# Tuning a nanobody against a bacterial four helix bundle protein

The nanobody covers a mostly helical surface of its target, a bacterial four helix bundle protein. Tryptophans and tyrosines make up much of this site, alongside a cluster of glutamates and a few basic residues. All structures and binding outcomes here come from computation, not measurement.

Target: MEKNVKKELDTIKQMVLRWQKSYLGWARDDGGNDYLIEEFSEEISMYVSPLVRRLCENDFLTSFEHHEFMDSCYNQLNELHDLIKIKEAETKTKPKGIWA

Starting nanobody: QWQLVESGGGLVQAGGSLRLSCTASGFIIGRAMSGWYRQTAGNEREWVAFILLRGRTSYADSVKGRFTISRDNAKNTVYLQMNSLKPEDTAVYYCAATDHDTQEESWGQGTPVTVSS

Backbone model:
Amino acid sequence: MEKNVKKELDTIKQMVLRWQKSYLGWARDDGGNDYLIEEFSEEISMYVSPLVRRLCENDFLTSFEHHEFMDSCYNQLNELHDLIKIKEAETKTKPKGIWA
Amino acid sequence: QWQLVESGGGLVQAGGSLRLSCTASGFIIGRAMSGWYRQTAGNEREWVAFILLRGRTSYADSVKGRFTISRDNAKNTVYLQMNSLKPEDTAVYYCAATDHDTQEESWGQGTPVTVSS
């Protein structure tokens, strides 16, 4: 993998991480957050996937590197799902009224 | 300087309709996640509706079927169409947005809505 291609992929990865943080910030404590997961998934598939596919089609990435990078992007989606579940669980374990 | 300016609030009878507008300046609303909150006197702000980058929406249960959030990227504006208004919808309505790329947050000044019985 060439140095400029690696830098471009690192830029895309940081963008996906910033998106994840934004979606987490909009997540509700009481649930109903599936629409955030759906939106983030579409953002990866509709914006990131075509960019990385073009790099592979132009021989800047091997097929293995292409799949590894896309897997790493979708792992951020799985992490968002887990972070949202943690946020929801913290709300449900705090009793109302006793210390409020 | 990033700003959100709300408009369209006022006094309306129960069963009536209002359309709130939220116009962004200094950033692009189409690159932000945005939504509406409302606050009654003595209470915390409560979520009303969100609209995401790709146009997915979510609503609080209390407003589903009555309120519709939408966005016009050409006008840099987010709307809240409020139909079948009830006295319990009386609140100050706040627009909020988070720039998806920078994660900077912005809030409007609030626009009062009063629904009389």

Numbering is sequential along each chain, not an antibody scheme. Every mutation is in the binder, and each mutant is built from and compared with the template, meaning the best design so far.

## CDR2 and the target's glutamates

If the binder undergoes p.Arg56Leu and p.Thr98Gly, its complex is predicted to form less readily. In the template, Arg56 forms salt bridges with target Glu38, Glu39 and Glu42, while CDR3's Thr98 hydrogen bonds to target Trp26. Neither replacement can offer those side chain bonds, but the mutant has no reliable pose and the two effects cannot be separated.

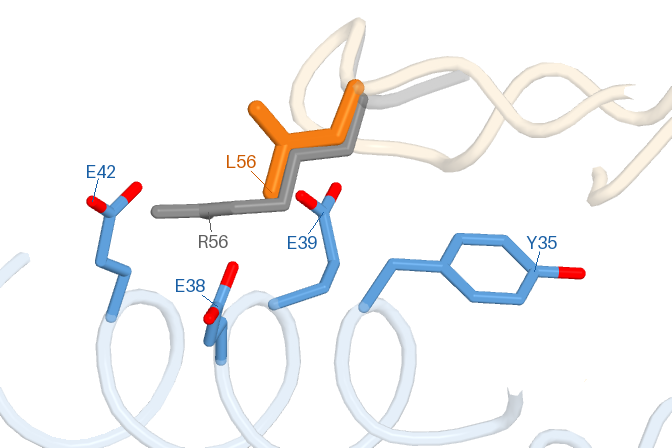
Here p.Arg56Leu is laid onto the template's pose, with the old side chain gray, the new one orange, and target Tyr35, Glu38, Glu39 and Glu42 blue. Dashes in these pictures mark polar contacts in a single prediction; the text counts only contacts that most of the models share.

Predicted binding, given p.Leu52Phe, drops. Binder Leu52 nestles against target Tyr35, Leu36 and Glu39. A rigid ring may be too bulky there, though the mutant cannot be placed with confidence.

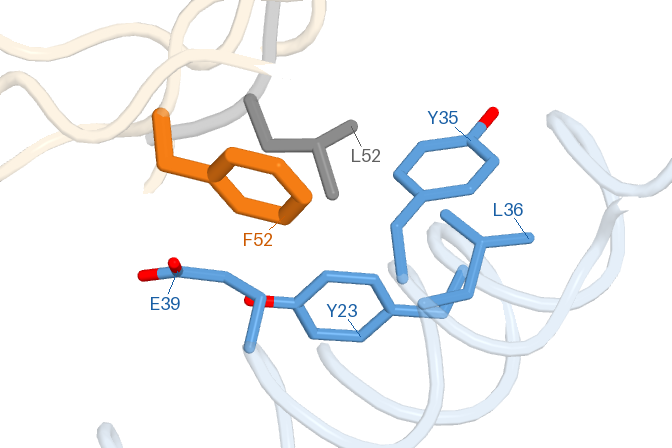
Mutation p.Leu52Phe is shown with target Tyr23, Tyr35, Leu36 and Glu39.

With p.Arg54Asn, the binder is expected to bind more weakly than the template. Its Arg54 lies along target Glu39, Glu42, Glu43 and Met46, pairing its charge with Glu42. No dependable pose emerges, but the short, polar asparagine probably covers less of that surface.

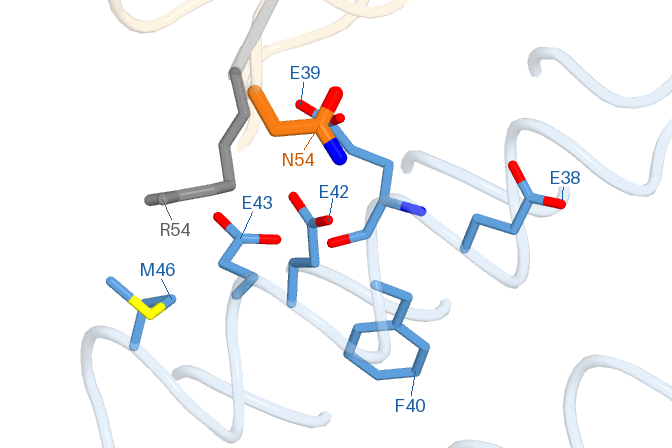
Mutation p.Arg54Asn is overlaid on the template's pose near target Glu39, Glu42, Glu43 and Met46.

## Around the three CDRs

If the binder takes p.Asp101Tyr, the modelled complex forms less readily. Asp101 in CDR3 hydrogen bonds to target Arg18 through its backbone. Tyrosine could in principle do the same, and its placement is uncertain, so the contacts leave this unexplained.

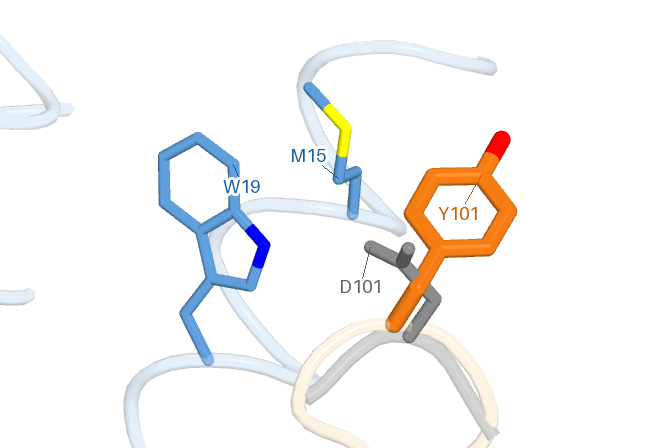
Mutation p.Asp101Tyr appears with target Met15 and Trp19.

Given p.Ser58Tyr, computed binding falls. CDR2's small Ser58 rests against target Tyr35, where another ring may not fit, although there is no trustworthy pose to check.

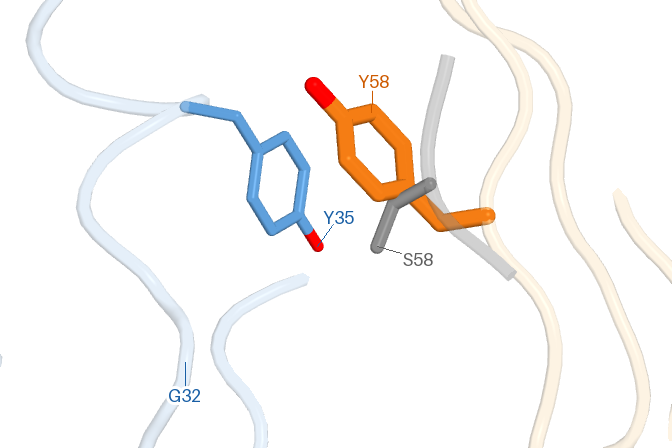
Mutation p.Ser58Tyr is shown with target Gly32 and Tyr35.

The p.Arg31Leu mutant is predicted to bind more weakly than the template. CDR1's Arg31 has no steady target contact, and the mutant's position is unresolved, so the contacts offer no reason.

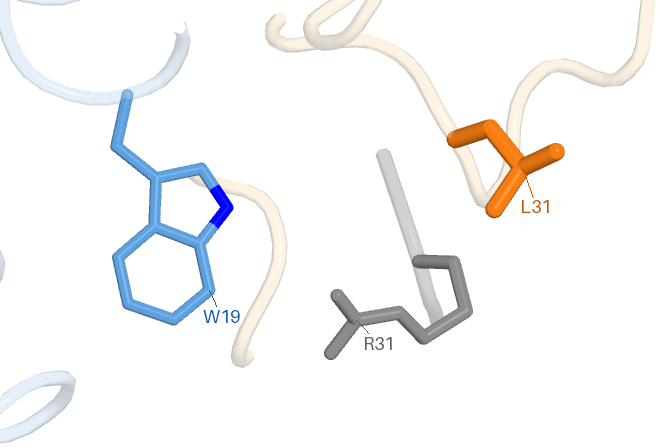
Mutation p.Arg31Leu appears with target Trp19.

## CDR2, from the aromatic patch to the glutamates

If the binder undergoes p.Phe50Asp, its complex is predicted to form far more readily. Binder Phe50 simply leans on target Trp26 and Tyr35, whereas aspartate touches both and hydrogen bonds to both. The likely lesson is that aromatic residues have polar groups too, here an indole NH and a phenolic hydroxyl that suit a carboxylate. Asp50 joins the template.

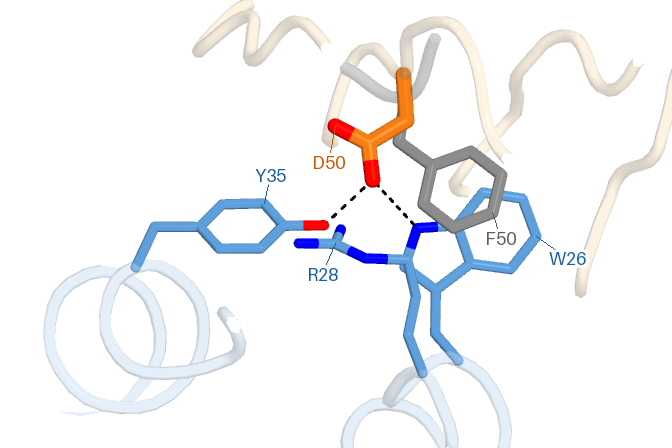
Mutation p.Phe50Asp is shown with target Trp26, Arg28 and Tyr35.

Predicted binding, given p.Thr57Ile, drops sharply. Binder Thr57 makes no lasting target contact, and isoleucine only grazes target Tyr35. Elsewhere, binder Asp50 loses its hydrogen bond to target Trp26, and binder Arg54 trades its salt bridge with target Glu39 for a backbone hydrogen bond. This suggests an indirect effect on the loop's shape.

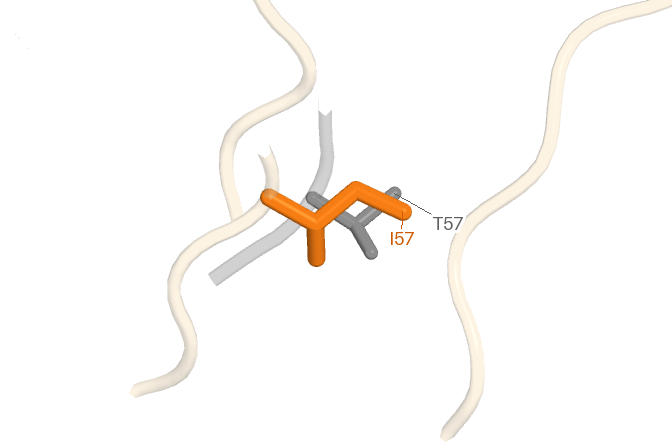
Mutation p.Thr57Ile has no target residue near enough to draw.

With p.Arg56Ser, the binder is expected to bind far more weakly than the template. Salt bridges to target Glu38, Glu39 and Glu42 give way to a hydrogen bond with Glu39, and binder Arg54 also loses its bridge to that glutamate. This template seems to depend on that charge pairing.

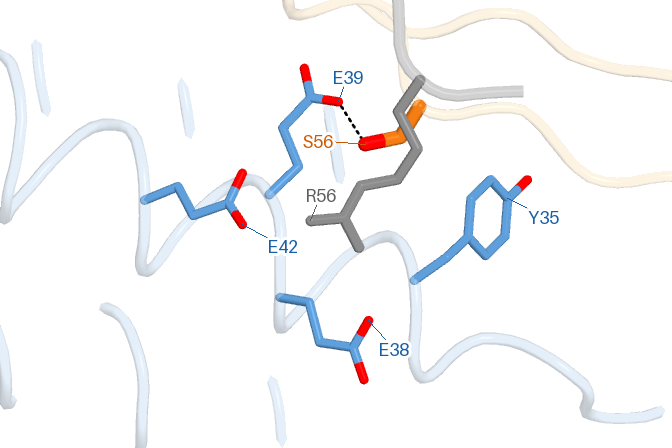
Mutation p.Arg56Ser appears with target Tyr35, Glu38, Glu39 and Glu42.

## CDR1 and CDR2 across the helices

If the binder takes p.Met33Gln, the modelled complex forms less readily. CDR1's Met33 lies against target Ser22, Tyr23 and Trp26, but glutamine keeps only Trp26. A polar amide appears to suit this largely aromatic spot poorly.

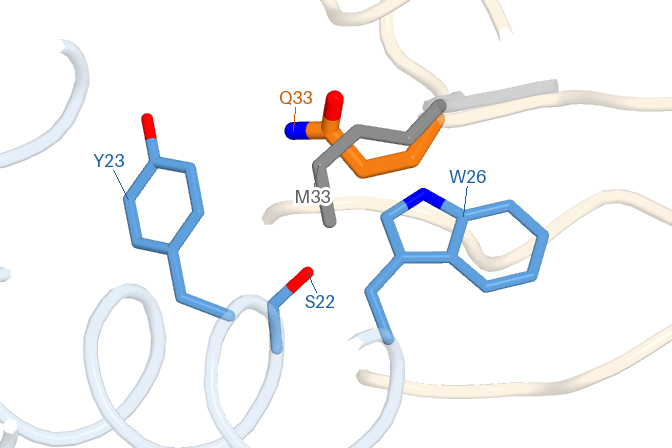
Mutation p.Met33Gln is shown with target Ser22, Tyr23 and Trp26.

Given p.Ser34Asp, computed binding falls. Either side chain at this CDR1 position just brushes target Trp26, and binder Asp101 even gains a salt bridge to target Arg18. The contacts do not account for the loss.

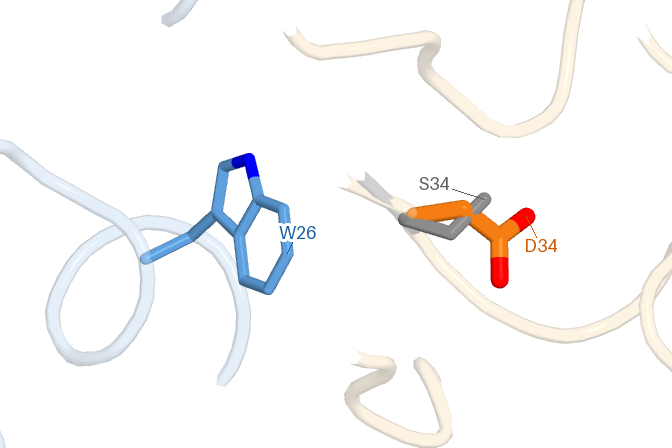
Mutation p.Ser34Asp appears with target Trp26.

The mutant combining p.Met33Leu and p.Arg54Leu is predicted to bind more strongly than the template. Binder Leu33 retains the contacts with target Ser22, Tyr23 and Trp26. Binder Leu54 gives up salt bridges but lies against target Glu39, Glu42 and Met46, and the backbones of binder Leu53 and Leu54 regain hydrogen bonds to Glu39 that the starting design has. Nonpolar contact and backbone bonding may outweigh the lost charge, though neither mutation can be credited alone. Both enter the template.

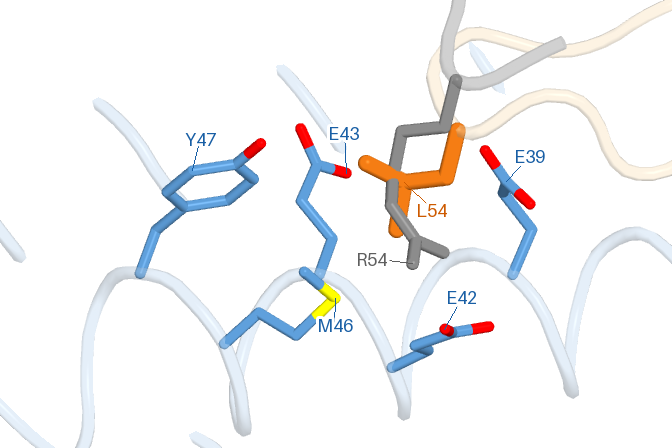
Mutation p.Arg54Leu is shown with target Glu39, Glu42, Glu43, Met46 and Tyr47.

If this template undergoes p.Arg56Ser, its complex is predicted to form about as readily. Serine again replaces the salt bridges with a hydrogen bond to target Glu39. This time binder Tyr37 gains contact with target Trp99, and binder Asp101 hydrogen bonds to target Trp19, which may compensate. The arginine's value apparently depends on the surrounding sequence. The template keeps Arg56.

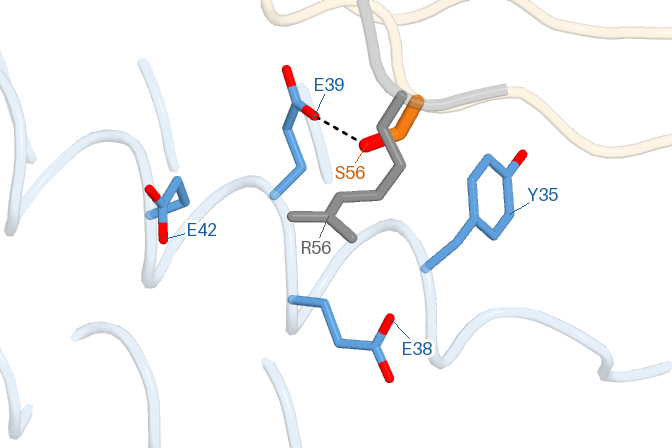
Mutation p.Arg56Ser is drawn with target Tyr35, Glu38, Glu39 and Glu42.

## CDR3 and the target's basic residues

Predicted binding, given p.Gln103Asn, rises. The shorter amide keeps the hydrogen bond to target Arg18's backbone and the contacts with Arg18 and Lys21, while letting go of Ser22. Target Trp26 gains a contact with binder Tyr37 and a hydrogen bond with binder Thr98, but loses its bond to binder Asp50. CDR3 may be settling more comfortably. Asn103 is carried forward.

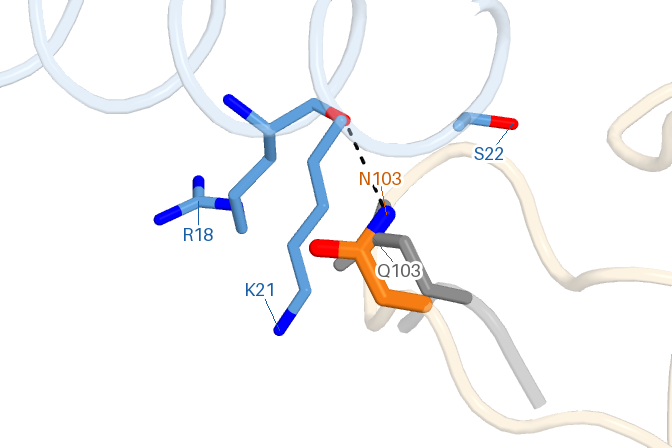
Mutation p.Gln103Asn appears with target Arg18, Lys21 and Ser22.

## CDR2 around target Tyr35

With p.Leu52Arg, the binder is expected to bind far more weakly than the template. Arginine still touches target Tyr35 and Glu39 but misses Leu36, and binder Asp50 and Arg56 also lose close contacts. Despite the nearby glutamate, no new salt bridge appears, so this spot seems to want a compact hydrophobic group.

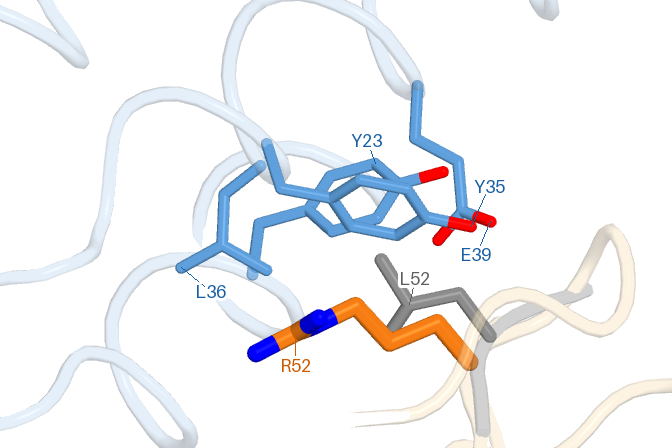
Mutation p.Leu52Arg is shown with target Tyr23, Tyr35, Leu36 and Glu39.

If the binder takes p.Asp50Leu, the modelled complex forms less readily. Leucine maintains contact with target Trp26 and Tyr35 but cannot keep the hydrogen bond to Tyr35. As with phenylalanine, nonpolar contact alone appears to be worth less.

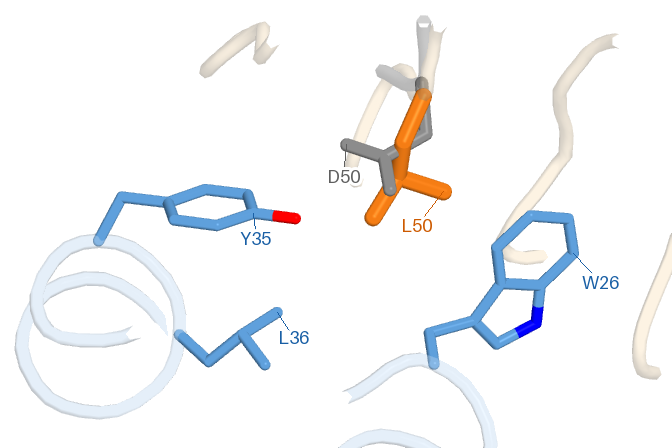
Mutation p.Asp50Leu appears with target Trp26, Tyr35 and Leu36.

Given p.Arg56Lys, computed binding stays about level. Lysine still lies against target Tyr35, Glu38 and Glu39, but forms a salt bridge only with Glu42. This fits the second serine result, suggesting that the full set of bridges is dispensable in this background. The template is unchanged.

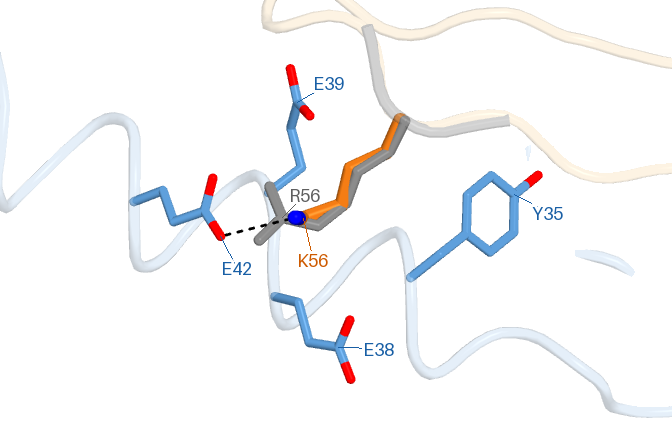
Mutation p.Arg56Lys is shown with target Tyr35, Glu38, Glu39 and Glu42.

## The whole interface

The best design carries p.Met33Leu, p.Phe50Asp, p.Arg54Leu and p.Gln103Asn. It is predicted to bind far better than the starting nanobody, with a confidently modelled interface.

Final nanobody: QWQLVESGGGLVQAGGSLRLSCTASGFIIGRALSGWYRQTAGNEREWVADILLLGRTSYADSVKGRFTISRDNAKNTVYLQMNSLKPEDTAVYYCAATDHDTNEESWGQGTPVTVSS

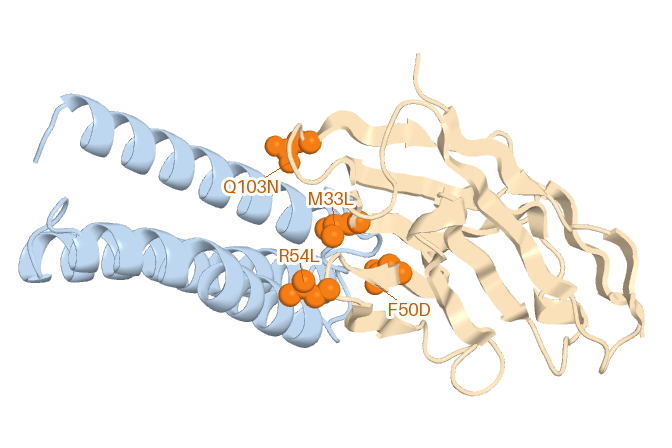
The whole final complex shows the target pale blue, the binder pale orange, and side chains that differ from the start as orange spheres.

The predictions favor a binder that meets the target's aromatic patch with both hydrogen bonds and nonpolar contact. The clearest preference is for aspartate at binder position 50, bonding to target Tyr35 and touching Trp26. Around it, the binder does best with leucine at 52 and a nonpolar residue at 33, while its Thr98 bonds to target Trp26.

Along the target's glutamates, the favored binder uses backbone hydrogen bonds from positions 53 and 54, with leucine at 54, tested only together with Leu33. Arginine is the safe choice at 56, although lysine or serine does about as well once those leucines are present. In CDR3, asparagine is preferred to glutamine at 103, and the untested His100 bonds to target Ser22 and Glu43.

On the binder, the predictions argue against phenylalanine or leucine at 50, phenylalanine or arginine at 52, glutamine at 33, asparagine at 54, and tyrosine at 58 or 101. They also favor keeping Arg31, Ser34 and Thr57, where the mutations tried lower computed binding even though these residues make little or no contact with the target.